Tuning a nanobody against the sulfurtransferase GlpE

The starting design was a nanobody that sat on a largely helical face of its target, the thiosulfate sulfurtransferase GlpE from a Gammaproteobacteria bacterium. Its CDR3 loop covered a hydrophobic patch, while CDR1 and CDR2 lined the more polar rim. All structures, and all effects of changes on binding, were computed rather than measured.

Target sequence: MNFTRISVEEAAELIRENPGTVQIADIRDDESFETRHIDSAVHLHNSNLPEFLEQGNLEEPLLVYCYHGNMSQSAAAFFAEQGFKQAFSIDGGFEAWELLKQQA

Starting nanobody: EVQLVESGGGVVQPGGSLRLSCAASGFTFSDSFMYWYRQAAGIERELIASISSRGRIRYVDSVKGRFTISRDNSENTMYLQMNSLRAEDTGLYYCAKLYLDTSGPLNFGLLRYYWGQGTLVTVSS

Here is the predicted structure of the unmutated complex.
Amino acid sequence: MNFTRISVEEAAELIRENPGTVQIADIRDDESFETRHIDSAVHLHNSNLPEFLEQGNLEEPLLVYCYHGNMSQSAAAFFAEQGFKQAFSIDGGFEAWELLKQQA
Amino acid sequence: EVQLVESGGGVVQPGGSLRLSCAASGFTFSDSFMYWYRQAAGIERELIASISSRGRIRYVDSVKGRFTISRDNSENTMYLQMNSLRAEDTGLYYCAKLYLDTSGPLNFGLLRYYWGQGTLVTVSS
Repeated sequence: MNFTRISVEEAAELIRENPGTVQIADIRDDESFETRHIDSAVHLHNSNLPEFLEQGNLEEPLLVYCYHGNMSQSAAAFFAEQGFKQAFSIDGGFEAWELLKQQA
Repeated sequence: EVQLVESGGGVVQPGGSLRLSCAASGFTFSDSFMYWYRQAAGIERELIASISSRGRIRYVDSVKGRFTISRDNSENTMYLQMNSLRAEDTGLYYCAKLYLDTSGPLNFGLLRYYWGQGTLVTVSS
């Protein structure tokens, strides 16, 4: 029933180590998602949350991110309650993710 | 108004079976993602099974192989068949429906459920 906070560096490593299996959820607004997002992220909103819960794999990691890493903690807690065994919230959100990518 | 009414609870010996029902009204049942939760005394409610509007089913490990969730959309009713019951299955069993506020963006800090009143299952040792 608990979620885990993860840094952007740890999230990038998790994606790299688990190609094709890590699930990524973006909970930012439509415009932010359309402009830029983490590759392969699913944009979550009211109309598709039930479908995401249907399609999700409870046994594989789920990374959740927002703008700065605050609201994604509540989301990760919700997904952990729904049975996701490895629900993560990315600290610093998309802002931190972009800074990491600029350094590469 | 959304109403969820559980029934079918009772007292049973270990190894026995019970079938719970959740009668739903006040919403389009066939479009809804439905849940069974249970709560033992002094413990937080735990999700045990879910069934999507399309019939995709999920169970927590502790009930897999023993419990079967189903729905009958023509009767607006969800069921939980519980077999091979154990003392640890004792508790209040709730059906639930996620409340999604259509007036704004998804806000996980404000997610809520509609709950039934619960039906008591007692497995005597």

With each chain numbered sequentially, the binder's F108 nestled among target I27, L49, S74, A75, F78 and F79, and its L106 lay along target L44 to N46. CDR2 gathered around target E54, while binder Y35 and Y113 hydrogen-bonded to target Q82. Each mutant was made from the best design so far, the template, and compared with it.

The first mutant was S52H+R56H+L100M. In CDR2, S52 had hydrogen-bonded to target E54 and R56 to the backbone of E54 and G56; in CDR3, L100 had touched target P50. It was a poorer predicted binder and was dropped. No reliable pose emerged, leaving the cause uncertain.

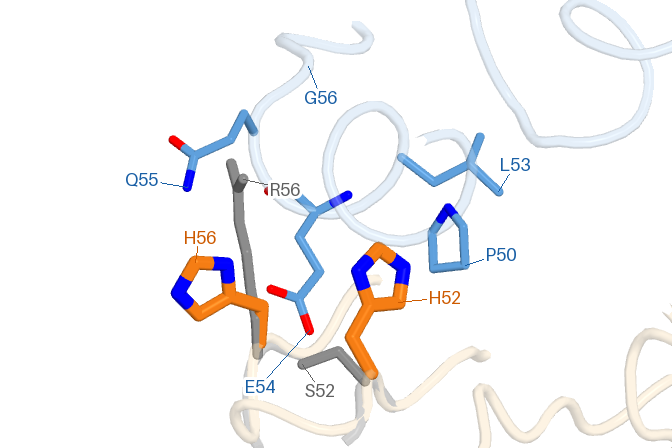
R56H and S52H overlaid on the template's pose near target E54 and G56, with old side chains gray, new ones orange and target residues blue. Each close-up shows one of several predicted models, with close polar atoms joined by dashes; some don't hold up in repeat predictions, and the text doesn't count them.

Next came G109A, at a CDR3 glycine that grazed target S74. It was predicted to be harmless but no help, so the template stayed. The new methyl group rested on target M71, apparently to little effect.

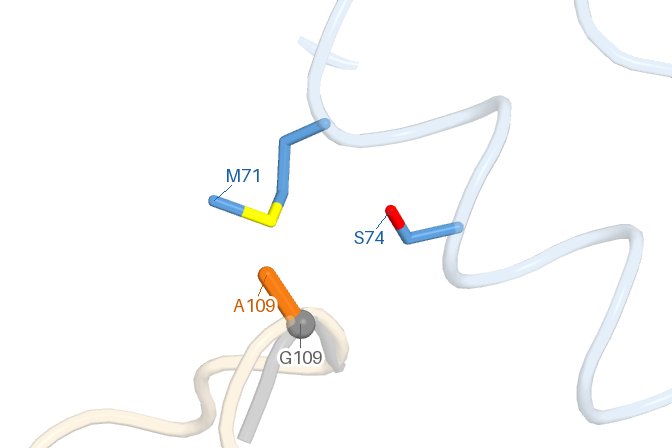
G109A beside target M71 and S74.

In F33Y+R56K+T102P, CDR1's F33 had covered target P50, L53 and E54, R56 had held the target backbone, and CDR3's T102 had brushed target N46. This mutant was predicted to bind far more tightly and became the template. Y33 and P102 kept the same neighbors, K56 retained only the backbone bond to target E54, and binder L100 gained contact with target N46. Proline may have steadied CDR3, but no single change could be credited.

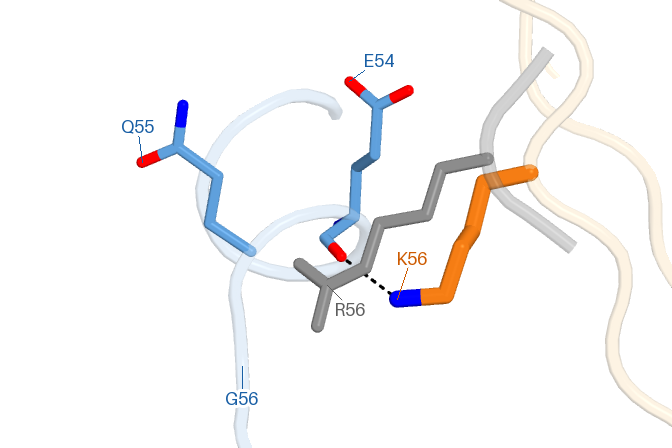
R56K beside target E54, Q55 and G56.

K56N replaced the lysine that lay against target E54 and bonded to its backbone. The change was expected to hurt, and lysine stayed. Asparagine still touched E54 but lost the hydrogen bond, probably for lack of reach.

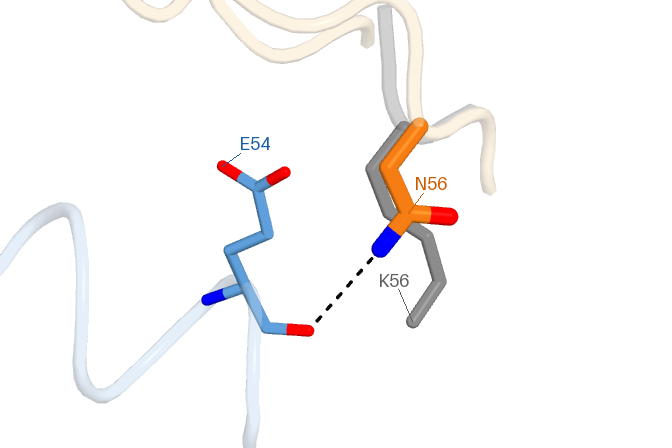
K56N beside target E54.

G109A was then tried on the newer template, where the glycine skimmed target M71 and S74. It was predicted to be helpful and was kept. Alanine only grazed S74, and binder L47 lost contact with target E81, so the contacts did not explain the gain. Restricting a flexible glycine may have paid off only in this background.

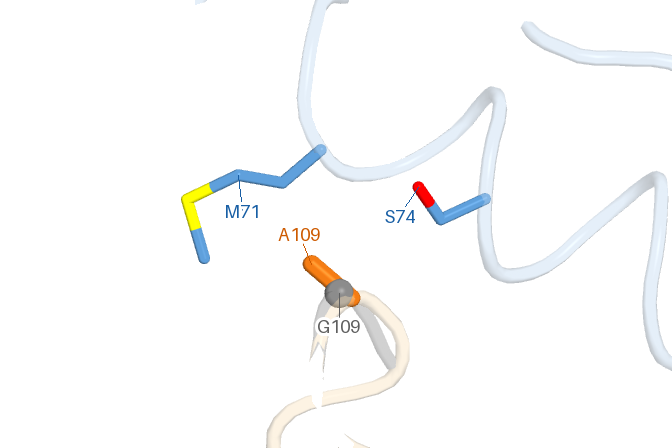
G109A on the newer template, near target M71 and S74.

S52H, now alone, replaced the serine hydrogen-bonded to target E54. The mutant was predicted to bind far more weakly and was discarded. Histidine touched E54 without bonding to it, and binder Y35 lost its hold on target Q82. A ring was probably too bulky where a small hydroxyl had fitted.

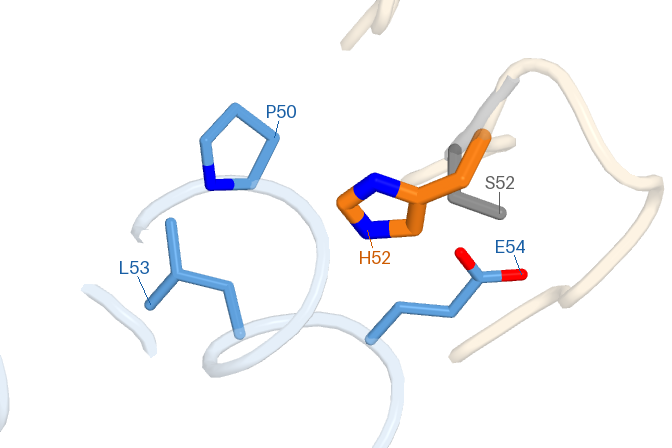
S52H among target P50, L53 and E54.

Y35N changed the CDR1 tyrosine that both leaned on and bonded to target Q82. It gave a poorer predicted binder, so tyrosine remained. Asparagine scarcely reached Q82, suggesting that a polar group needed a longer side chain to be useful here.

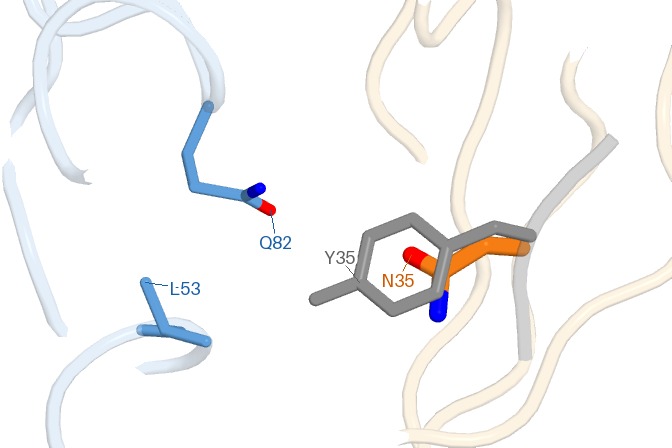
Y35N near target L53 and Q82.

In R58T+L106A+L111P, CDR2's R58 had bonded to the backbone of target L53 and G56, while CDR3's L106 had lain along target L44 to N46 and L111 against target F78. Predicted binding was far weaker, and the template stood. The pose shifted: T58 touched target L58 without the backbone bonds, A106 made only glancing contact, and P111 met target L49 and F78. Shortening several anchors together plausibly unseated the nanobody.

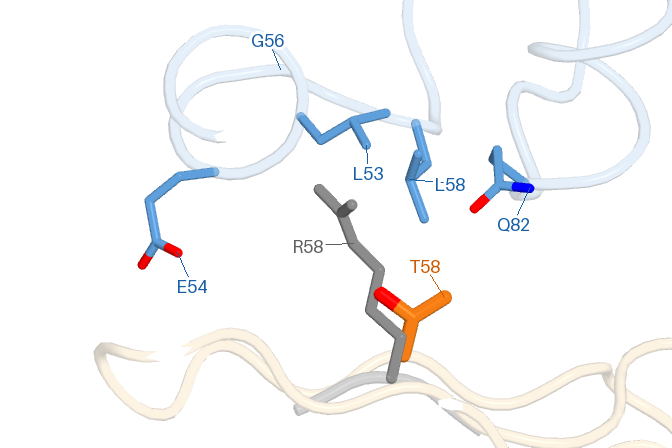
R58T near target L53, G56 and L58.

Y33F+K56R+A109G restored three starting residues, where Y33 had covered target P50, L53 and E54, K56 had bonded to target E54, and A109 had grazed target S74. The reversal was predicted to be harmful and was not kept. F33 had the same partners and R56 regained its bond to target G56, so contacts offered little explanation. Evidently T102P alone did not account for all the earlier gains.

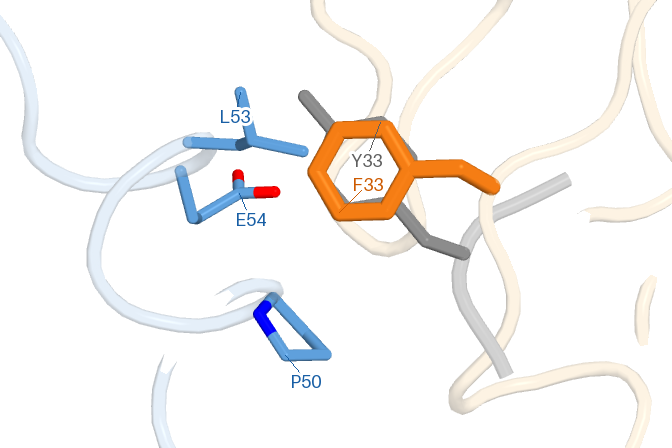
Y33F against target P50, L53 and E54.

Y33F+Y35Q+F108L altered three aromatics: Y33 on target P50, L53 and E54, Y35 on target Q82, and F108 in the hydrophobic patch. It was a poorer predicted binder and was set aside. Q35 preserved the bond to Q82, but F33 touched only target L53, and L108 only target A75 and F78. Reduced packing was a likely cause.

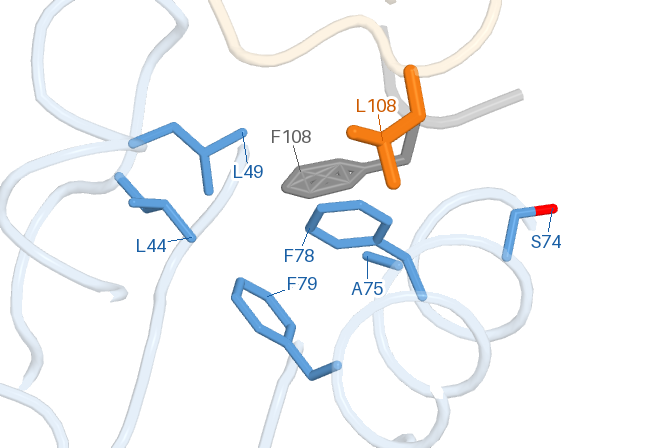
F108L among target L49, A75, F78 and F79.

L106Q put an amide in place of the leucine lying along target L44, H45 and N46. It was expected to hurt badly, and leucine stayed. The mutant could not be placed on the target with confidence. Since the two side chains are similar in size, hydrophobic character probably mattered here.

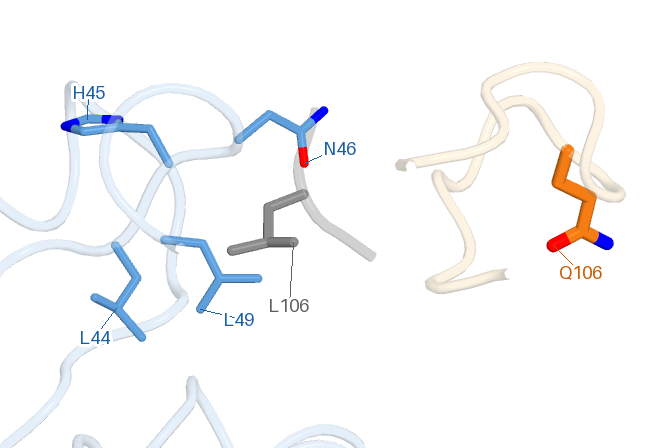
L106Q overlaid on the template's pose near target L44, H45, N46 and L49.

In D101N+P105E+F108Y, CDR3's D101 and P105 had bonded through their backbones to target N46, and F108 had touched target L49, S74, A75 and F79. The mutant was predicted to bind more weakly and was dropped. N101 kept its bond, E105 did not, and Y108 traded target L49 and F79 for I27 and F78. Binder L106 also left target L44 and H45, so the lost proline or added hydroxyl may have rearranged the loop.

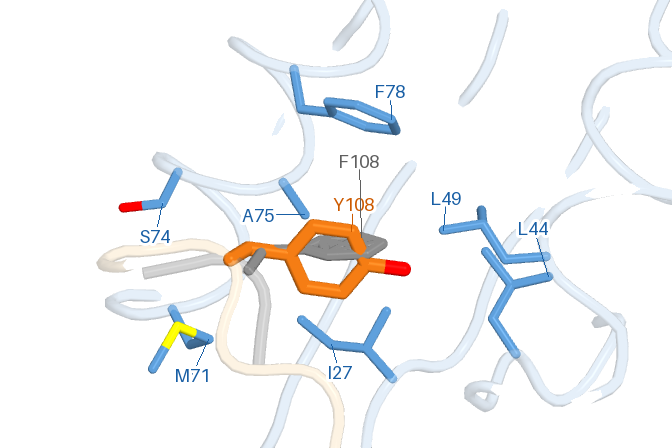
F108Y among target I27, S74, A75 and F78.

R58I+P105L+L106Y replaced the arginine bonded to target L53 and G56, the proline bonded to target N46, and the leucine along target L44 to N46. This was a far poorer predicted binder, and the template held. I58 touched target L58 but could not supply the hydrogen bonds, L105 made only faint contact, and Y106 found no stable partner. Both loops seemed to lose their footing.

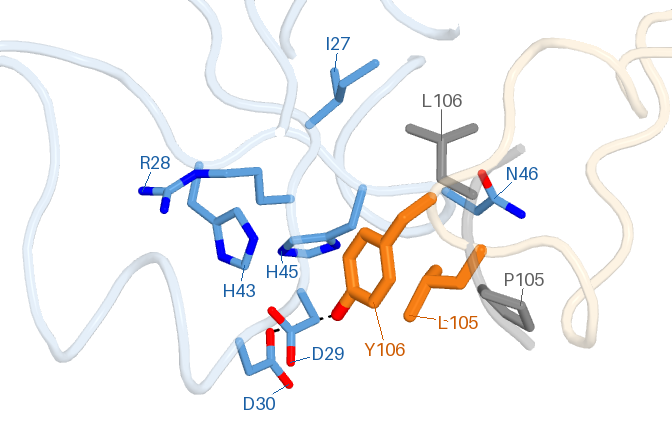
L106Y and P105L near target D30, H45 and N46.

In Y35N+G104T+L111W, Y35 had held target Q82, the backbone of CDR3's G104 had bonded to target N46, and L111 had touched target F78. It was predicted to bind far more weakly and was rejected. N35 again fell short of Q82, while T104 and W111 kept their predecessors' contacts. The loss exceeded that of Y35N alone, hinting that extra bulk in CDR3 carried its own cost.

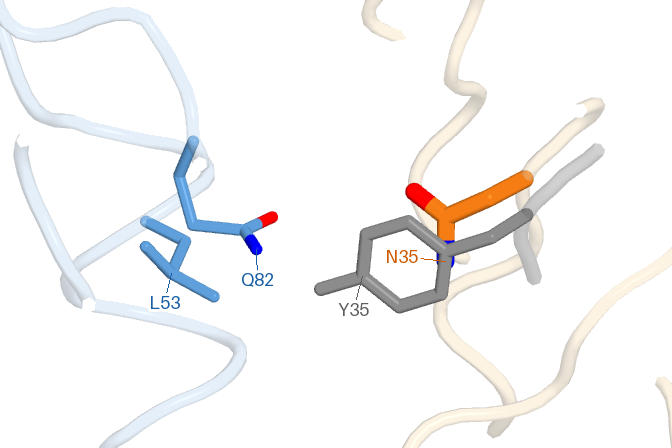
Y35N in the triple mutant, near target L53 and Q82.

F108L by itself removed the ring seated among target L49, S74, A75 and F79. It was predicted to be very harmful, so phenylalanine stayed. Leucine reached only target A75 and F78 and, though hydrophobic, probably underfilled the site. Why the earlier triple containing it suffered less was unclear.

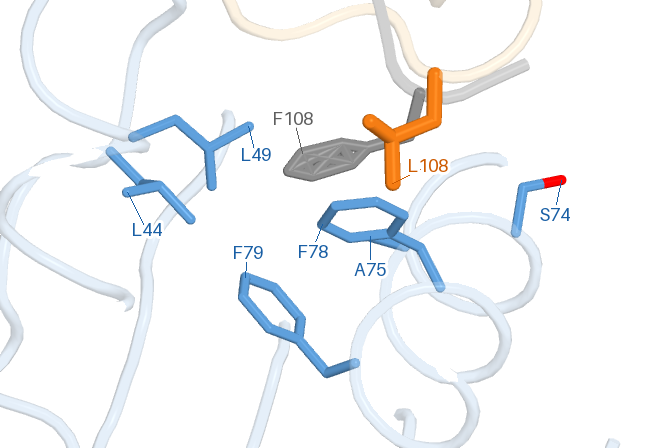
F108L alone among target L49, S74, A75, F78 and F79.

In R54H+L111V+Y113Q, CDR2's R54 had formed a salt bridge with target E54, L111 had touched target F78, and CDR3's Y113 had bonded to target Q82. The result was a much poorer predicted binder and was not kept. V111 still met F78, but H54 made a hydrogen bond in place of the salt bridge, and Q113 hardly reached Q82. Weakening two polar anchors together was the likely cost.

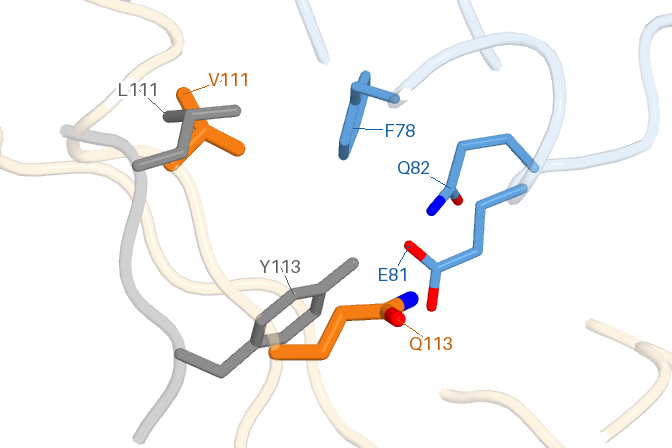
Y113Q and L111V near target F78, E81 and Q82.

I57A+Y99R+R112E changed one CDR2 and two CDR3 residues, none in steady contact with the target. The mutant was predicted to bind more tightly and became the template. The new residues made no lasting contact either, so any benefit was presumably indirect, perhaps through loop shape or charge distribution.

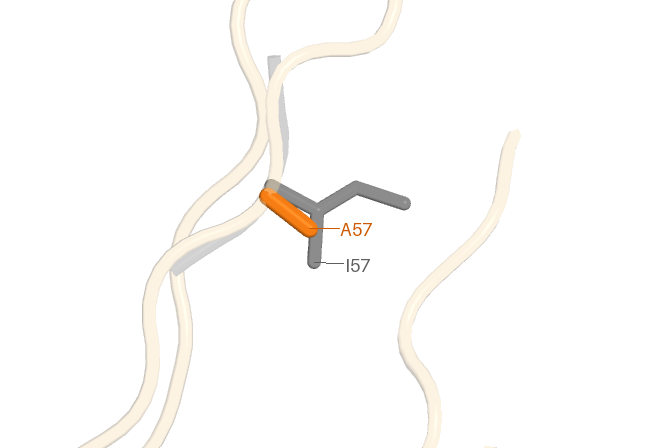
I57A, with no target residue close enough to be drawn.

That mutant was the best overall, a far better predicted binder than the start, with a confidently modelled interface. It carried F33Y+R56K+I57A+Y99R+T102P+G109A+R112E.

Final nanobody: EVQLVESGGGVVQPGGSLRLSCAASGFTFSDSYMYWYRQAAGIERELIASISSRGKARYVDSVKGRFTISRDNSENTMYLQMNSLRAEDTGLYYCAKLRLDPSGPLNFALLEYYWGQGTLVTVSS

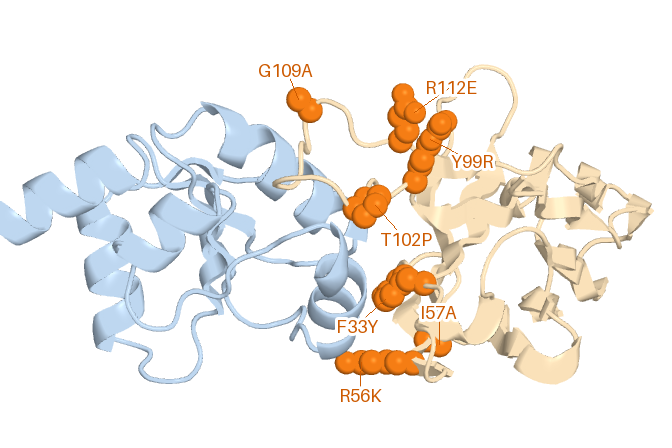
The final complex, with the target pale blue, the binder pale orange and side chains that differ from the start as orange spheres.

Against this target, the predictions favored a hydrophobic center with a well-fitted polar rim. The center called for phenylalanine at binder position 108 and leucine at 106, with binder L98 and L111 flanking target F78. At the rim, they favored a small serine at 52 and a long lysine at 56 for target E54, and tyrosine at 35 for target Q82. Binder Y33, R54, R58, P102 and Y113 also looked worth keeping, though only on the evidence of combined changes, and alanine at 109 helped in one of two backgrounds.

The changes to avoid were bulk at 52, shorter side chains at the hydrogen-bonding anchors, a polar residue at 106 and loss of the ring at 108. The predicted gains came from leaving those contacts intact and adjusting the loops around them.